The target is a NUDIX domain-containing protein from Micromonosporaceae.

Target sequence: MTVYTPRHAARVLLVDADGRVLLFAGFDPARPDHRYWFTPGGGLDPGEAPAAGAARELAEETGLRLTPAELGEPVWRETIEYPFDGVWYRQEQEFFLVRVPSWEVDTAGFDDVEQASVTGHRWWSAAELTASDEVYHPRDLVAILSRALAAPGGRMGGTVPDKVSGPNAPAGRSRAADPAGDPAGGVPC

Starting binder sequence: PPPPPPPSLSPDEKRRLFRDLWIEFIRELKEFFKARGRRPSPEELEEQRNAYLRRVREEYGALIDEIAEYFKRAFANIDPLVDRLFQ

The predicted pose of the binder on its target:
Amino acid sequence: MTVYTPRHAARVLLVDADGRVLLFAGFDPARPDHRYWFTPGGGLDPGEAPAAGAARELAEETGLRLTPAELGEPVWRETIEYPFDGVWYRQEQEFFLVRVPSWEVDTAGFDDVEQASVTGHRWWSAAELTASDEVYHPRDLVAILSRALAAPGGRMGGTVPDKVSGPNAPAGRSRAADPAGDPAGGVPC
Amino acid sequence: PPPPPPPSLSPDEKRRLFRDLWIEFIRELKEFFKARGRRPSPEELEEQRNAYLRRVREEYGALIDEIAEYFKRAFANIDPLVDRLFQ
Repeated sequence: MTVYTPRHAARVLLVDADGRVLLFAGFDPARPDHRYWFTPGGGLDPGEAPAAGAARELAEETGLRLTPAELGEPVWRETIEYPFDGVWYRQEQEFFLVRVPSWEVDTAGFDDVEQASVTGHRWWSAAELTASDEVYHPRDLVAILSRALAAPGGRMGGTVPDKVSGPNAPAGRSRAADPAGDPAGGVPC
Repeated sequence: PPPPPPPSLSPDEKRRLFRDLWIEFIRELKEFFKARGRRPSPEELEEQRNAYLRRVREEYGALIDEIAEYFKRAFANIDPLVDRLFQ
């Protein structure tokens, strides 16, 4: 039986007026051949509510400052499982939809891990994601966005099944690069 | 039978050590060239890498040899990292 260490994260679907979502590009320094794109966000501090964590990570990673109330309710929730440095994690994560007309990303708030592992950022359309051979997380991002943008106010987890992904699982991302000290994993900080 | 050799690092220990050294290297690179107000050239990046690895070898000895391939492979990603750091 695998022993899992619990982890909690909050993510942001930051969408511009053209319907494009912001993703960061990065790599795990310990596995530098593996490059991937991922949403803003990261692990929660102890006792931190998911909306507060999402707001904090959004400010740190993009410079966009919102209150937790402005983030509203999550539009998607999933559980992923992945190994990192010999430890198996079970991570619950919640996604918040944030719409802006446009935004110029400011990464000055990146911590040392992000400074060493994030190579860029890009605003992606759903069509570009669908056509791309690049690795991005969550893998279901296009479906998640379609649901979130069509539904007023989205609902946390109620009608959307939680996903549980192991290493090499065909659904979701189980990348082992996302403990608190390594924000660049398949579910980075 | 002969005594066993001193233990080498496990794969997970190598990855953790390399990650820490890589993060330190990038932080020092950023500080060095931001103080100079300019982006390093490819030659300067290699010179800083080589100087860093010499210093780490003095401190950690032969342990650095066990992770050298990770450092080389991560260094292949250096140009986009540096472009972001110095934009």

Every structure and binding outcome described here is a computed prediction, not a measurement.

The first candidate applies p.Arg19Ile and p.Leu81Phe to the starting binder, which serves as the parent, or best design so far. Predicted binding is much weaker. In helix 1, Arg19 forms salt bridges with target Asp28 and Asp85, whereas Ile19 only grazes target Asp28 and Pro29. In helix 3, Phe81 meets the same target residues as Leu81: Phe27, Ala116, Ser117 and Thr119. Binder Ala74 and Asn77 also lose their hold on target Pro32. Lost charge pairing or added bulk could be responsible.

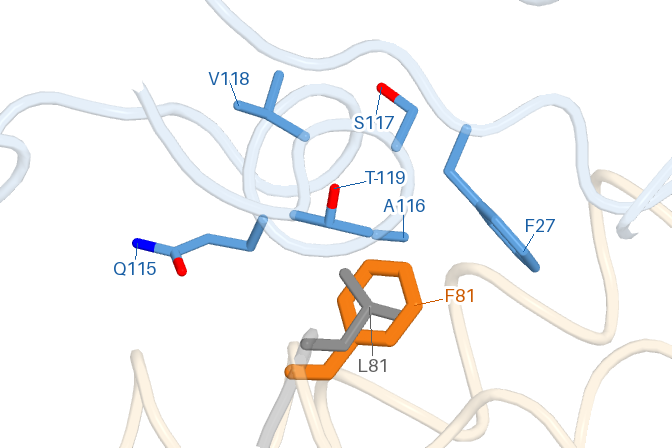
The p.Leu81Phe swap near target Phe27, Ala116 and Thr119, with the old side chain gray, the new one orange and target residues blue. The close-ups each come from a single predicted structure, whose polar contacts are dashed; only those that persist from model to model count as bonds in the text.

Pairing p.Ile23Arg with p.Leu81Ser is predicted to diminish binding sharply. The parent's Ile23, in helix 1, rests on target Asp112, Val113 and Ala116, and its Leu81 covers target Phe27 and Ala116. The candidate has no reliable placement, so its contacts are unknown. Making both of these hydrophobic positions polar plausibly removes too much nonpolar packing.

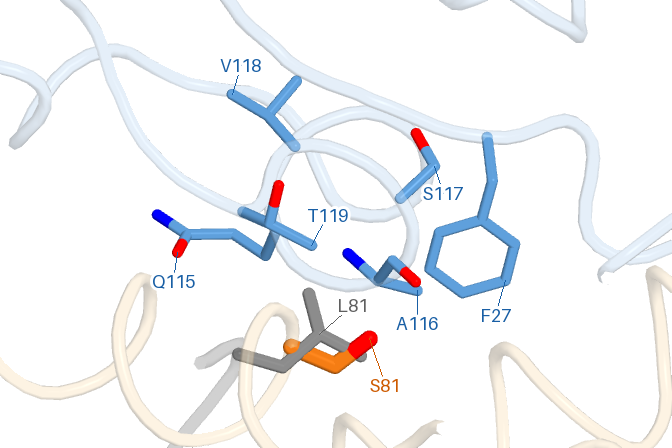
The p.Leu81Ser swap, overlaid on the parent's pose, near target Phe27, Ala116 and Thr119.

With p.Arg19Tyr, p.Arg27Lys and p.Ala74Pro, the modelled interface deteriorates. Tyr19 hydrogen-bonds to target Asp28 but cannot reproduce the arginine's salt bridges. Lys27, in helix 1, preserves the charge pair with target Asp112. Pro74 extends the alanine's contact with target Pro32 to Phe27 and Pro29, yet binder Asn77 loses its hydrogen bond to the Pro32 backbone. Proline lacks an amide hydrogen and may distort helix 3, though its effect is not isolated.

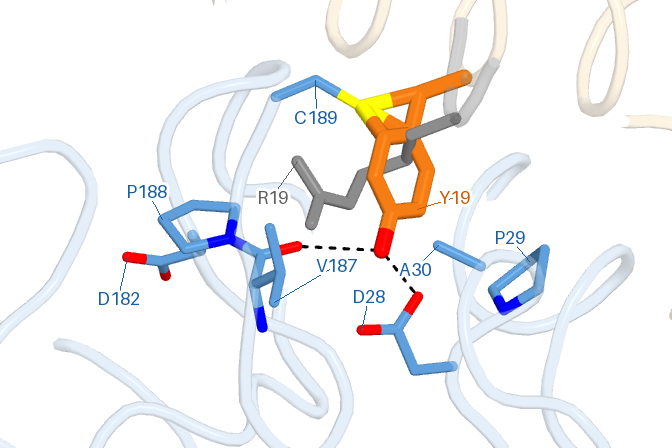
The p.Arg19Tyr swap near target Asp28, Pro29 and Ala30.

On its own, p.Leu81Val is predicted to strengthen binding. Where leucine reaches target Phe27, Ala116, Ser117 and Thr119, valine touches only Ala116. Elsewhere in helix 3, binder Tyr70 now packs against target Pro32 and hydrogen-bonds to the Pro29 backbone, while binder Arg19 gives up its salt bridge to target Asp28. The smaller, still hydrophobic side chain may let the helix settle more favorably against this target loop. This candidate becomes the parent.

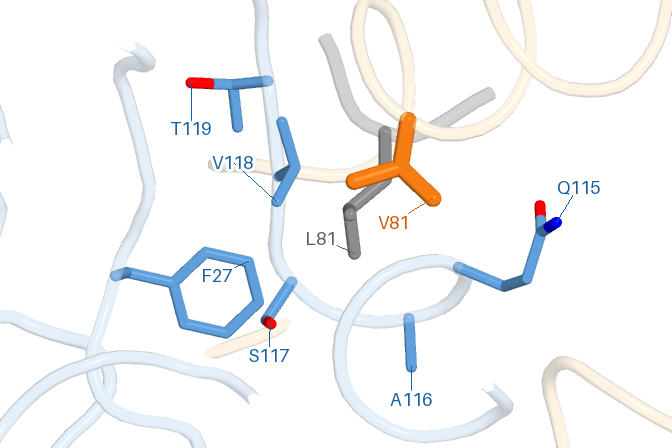
The p.Leu81Val swap near target Phe27, Ala116 and Thr119.

The combination of p.Arg19Lys, p.Ile23Tyr and p.Val81Glu is expected to hurt binding severely. In the parent, Arg19 lies against target Pro29 and Ala30, Ile23 against target Asp112 and Val113, and Val81 against target Ala116. No dependable arrangement emerges for the candidate. A charge beside the methyl group of target Ala116 and a bulky ring at binder position 23 are both plausible liabilities.

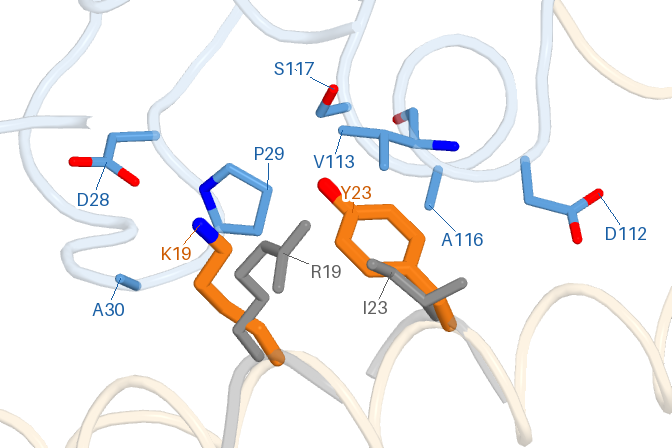
The p.Arg19Lys and p.Ile23Tyr swaps, overlaid on the parent's pose, near target Pro29, Ala30, Asp112 and Val113.

Predicted binding is far weaker after p.Arg16Lys, p.Arg27Phe and p.Ala74Gly. In helix 1, Arg16 and Arg27 form salt bridges with target Asp85 and Asp112, respectively, but their replacements only brush these residues. Gly74 lacks the methyl group that rests on target Pro32, and binder Tyr70 loses its contacts with that loop. New packing by binder Arg15 and Phe18 apparently does not compensate.

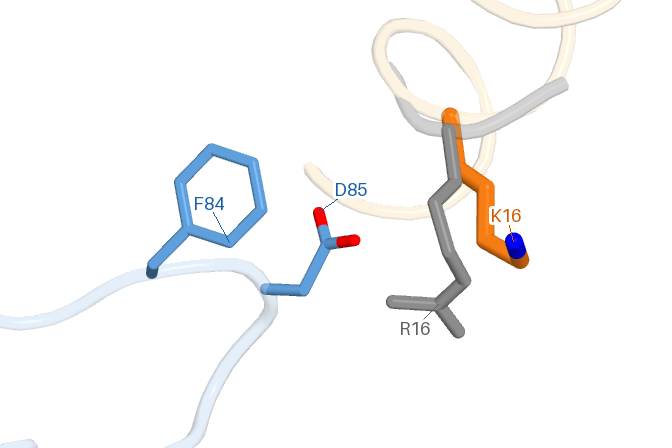
The p.Arg16Lys swap beside target Phe84 and Asp85.

Together, p.Ile26Ser, p.Ala74Met and p.Leu85Ile are predicted to weaken binding greatly. The parent places Ile26 of helix 1 on target Ala116, Ala74 on target Pro32, and Leu85 of helix 3 on target Gln115. The candidate's position is too uncertain to assign contacts. Serine would remove hydrophobic cover, and methionine may need more room than the alanine's site offers.

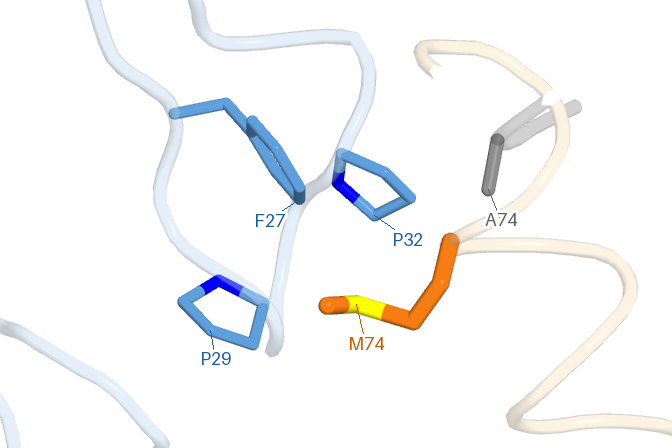
The p.Ala74Met swap near target Phe27, Pro29 and Pro32.

Three swaps in helix 3, p.Tyr70Leu, p.Arg73Lys and p.Asn77Glu, make the modelled interface deteriorate markedly. In the parent, Tyr70 hydrogen-bonds to the backbone of target Pro29, and Arg73 pairs with target Asp33. Binder Asn77 packs on target Phe27 and hydrogen-bonds to target Arg35 and the Pro32 backbone. The candidate cannot be placed with confidence. Neither leucine nor a charged glutamate side chain can donate a hydrogen bond to a backbone carbonyl, which may matter here.

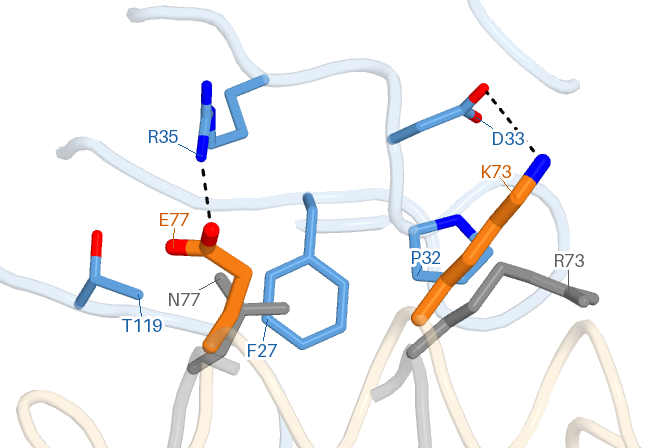
The p.Asn77Glu and p.Arg73Lys swaps near target Phe27, Pro32, Asp33 and Arg35.

Introducing p.Arg27Tyr and p.Arg84Leu is expected to hurt binding badly. Besides removing the positive partner of target Asp112, this replaces a richly connected residue of helix 3. Binder Arg84 packs on target Phe110, Gln115 and Val118, and hydrogen-bonds to the Gln115 side chain and the backbones of Glu114, Gln115 and Val118. No trustworthy complex results, consistent with leucine's inability to form that polar network, although the tyrosine may share responsibility.

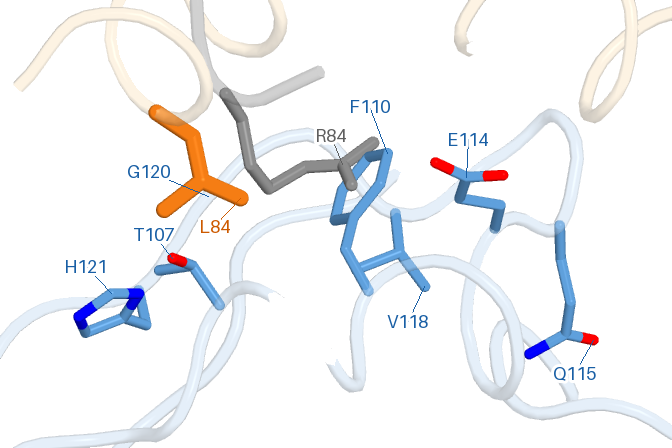
The p.Arg84Leu swap near target Phe110, Glu114, Gln115 and Val118.

With p.Phe18Met, p.Lys30Arg and p.Arg73Thr, the modelled interface improves. In helix 1, neither Phe18 nor Met18 holds a steady target contact, and Arg30, like the lysine, only skims target Gln115. The visible difference is at binder position 73, where a salt bridge to target Asp33 gives way to threonine packing on target Pro32. A short side chain may suit this loop, but the three swaps cannot be credited separately. All are carried into the new parent.

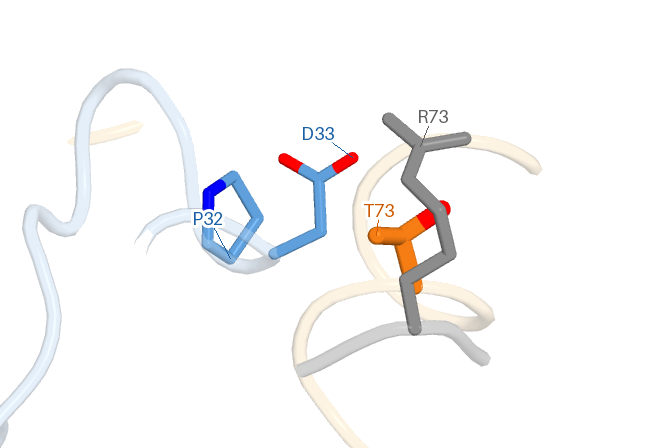
The p.Arg73Thr swap beside target Pro32 and Asp33.

Adding p.Pro7Glu and p.Ala76Glu is predicted to boost binding. Binder position 7, in the N-terminal loop, makes no lasting target contact before or after. In helix 3, Ala76 scarcely reaches target Arg35, whereas the longer, negatively charged Glu76 forms a salt bridge with it. That pairing is the likelier explanation, though it is not tested alone. The parent now includes both swaps.

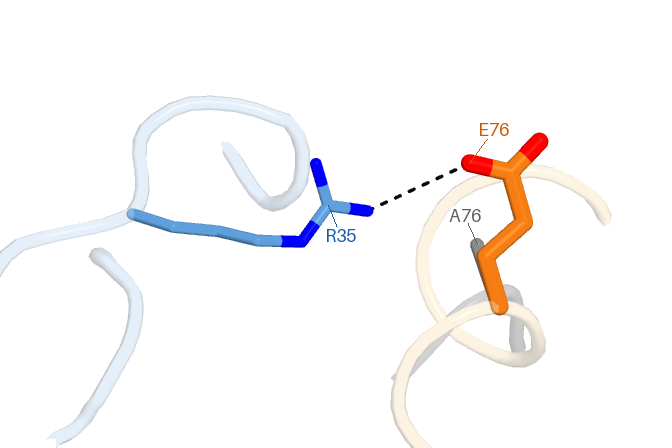
The p.Ala76Glu swap beside target Arg35.

After p.Asp12Leu, p.Arg15Asp and p.Ile23Phe, all in helix 1, predicted binding is much weaker. Leu12 packs on target Gly86, which the aspartate hardly reaches. Asp15 replaces a like-charge approach to target Arg31 with a salt bridge. Phe23 keeps the isoleucine's contact with target Val113 and trades Asp112 for Pro29 and Ala116. These changes look largely favorable, so the contacts do not explain the result.

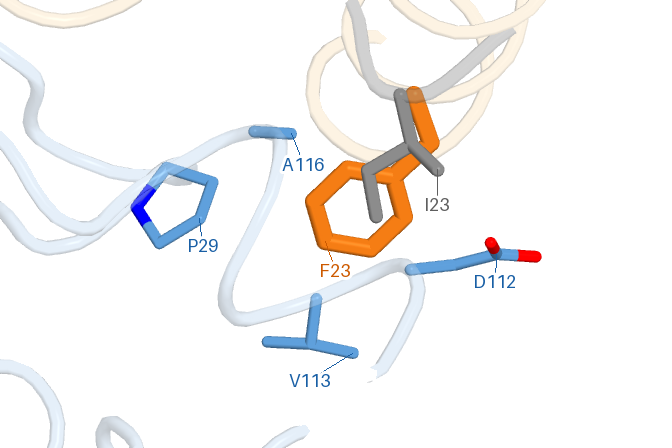
The p.Ile23Phe swap near target Pro29, Asp112, Val113 and Ala116.

The set p.Arg19Asn, p.Ile23Leu and p.Tyr70Gln is predicted to diminish binding substantially. Asn19 retains contact with target Pro29 and hydrogen-bonds to the Ala30 backbone. Leu23 keeps target Val113 but loses Asp112, and Gln70 sits only loosely along the loop that tyrosine engages. Binder Arg84 also loses its hydrogen bond to the side chain of target Gln115. Several small losses may add up, despite new packing by binder Arg15, Met18 and Trp22.

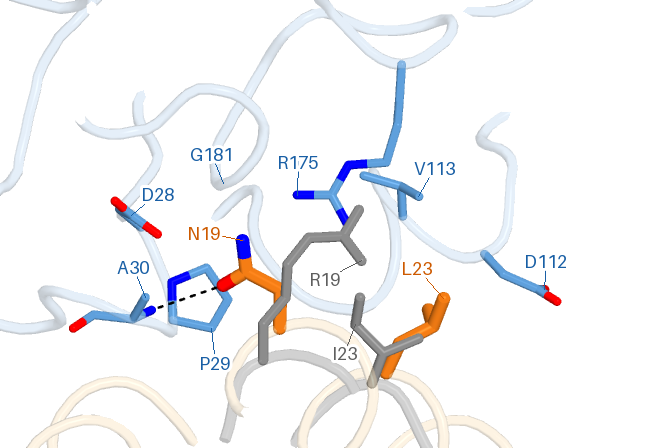
The p.Arg19Asn and p.Ile23Leu swaps near target Pro29, Ala30, Asp112 and Val113.

With p.Arg15Lys and p.Arg30Gly, the modelled interface deteriorates sharply. Lys15 remains close to the like-charged target Arg31, and Gly30 loses only a marginal contact with target Gln115. So little change hardly accounts for the outcome. Glycine may destabilize helix 1, but this is an inference from its general behavior.

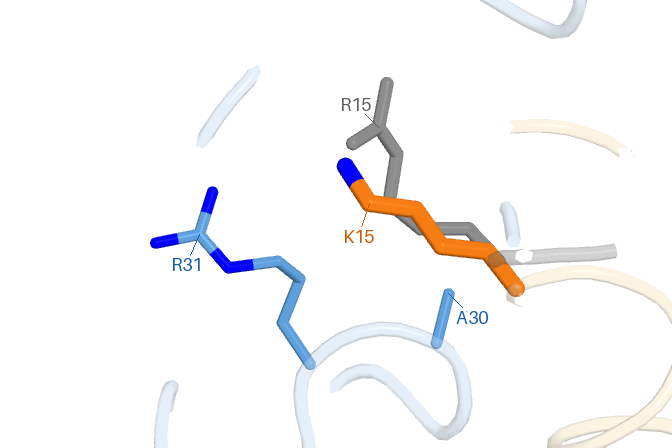
The p.Arg15Lys swap beside target Ala30 and Arg31.

Combining p.Tyr70Lys with p.Leu85Ile leaves predicted binding essentially unchanged. Lys70 lacks the tyrosine's hydrogen bond to target Pro29 and its firm packing on Pro32, while Ile85 draws back from target Gln115. The salt bridge between binder Glu76 and target Arg35 also disappears. New packing by binder Arg15 and Met18 along target Pro29 and Ala30 may offset these losses. The parent is retained.

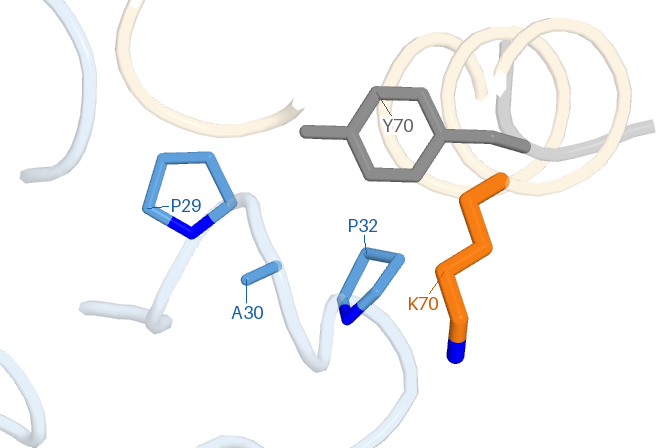
The p.Tyr70Lys swap near target Pro29, Ala30 and Pro32.

The pair p.Arg27Glu and p.Leu85Lys is predicted to weaken binding considerably. Glu27 puts a negative charge against target Asp112, where arginine forms a salt bridge. Lys85 abandons the leucine's packing on target Gln115. Charge repulsion is a likely contributor, and added packing between binder Tyr70 and target Pro29 appears insufficient to counter it.

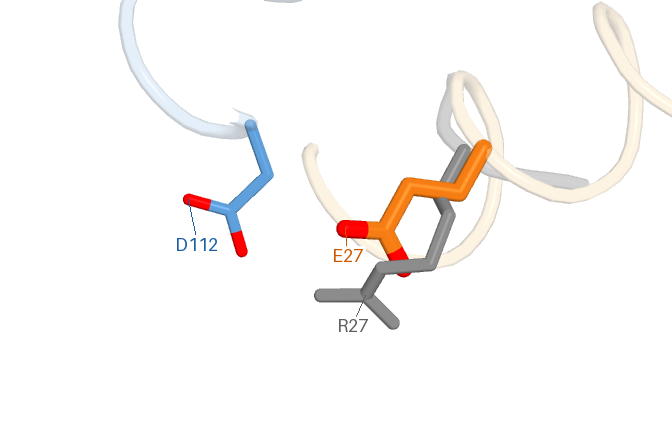
The p.Arg27Glu swap beside target Asp112.

The best design overall carries p.Pro7Glu, p.Phe18Met, p.Lys30Arg, p.Arg73Thr, p.Ala76Glu and p.Leu81Val. Its interface is confidently modelled, and its predicted binding is much stronger than that of the starting binder.

Final binder sequence: PPPPPPESLSPDEKRRLMRDLWIEFIRELREFFKARGRRPSPEELEEQRNAYLRRVREEYGALIDEIAEYFKTAFENIDPVVDRLFQ

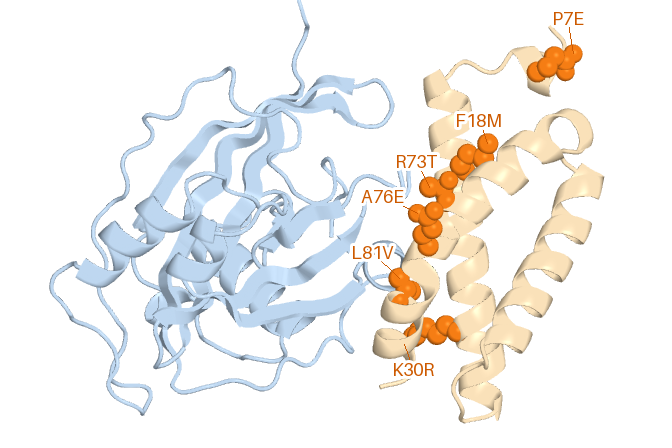
The final complex, with the target pale blue, the binder pale orange and side chains that differ from the start as orange spheres.

The predictions favor a binder that grips the target's Pro29–Asp33 loop and Asp112–Ala116 helix with helices 1 and 3. On helix 1, they favor Arg16 and Arg27 opposite target Asp85 and Asp112, and Arg19 along target Pro29 and Ala30. Binder Ile23 and Ile26 provide aliphatic packing on the target helix, while Trp22 packs on target Phe27 and hydrogen-bonds to the Ala116 backbone.

On helix 3, they favor compact side chains at positions 73 and 74 against target Pro32, and a small hydrophobic residue at 81 against target Ala116. Valine at 81 is the only preference established by a lone swap. Binder Asn77 and Arg84 supply hydrogen bonds to the target backbone, Glu76 pairs with target Arg35, and Pro80 and Leu85 rest on target Thr119 and Gln115. The contacts of binder Tyr70, Glu76 and Leu85 appear replaceable when other packing compensates.

With the caution that they come from combined swaps, the predictions disfavor a negative or aromatic residue facing target Asp112 from binder position 27, polar or bulky residues at 81, replacements of Arg19, Ile23 or Arg84, and glycine or proline introduced into the helices. Additional contacts alone do not ensure stronger predicted binding.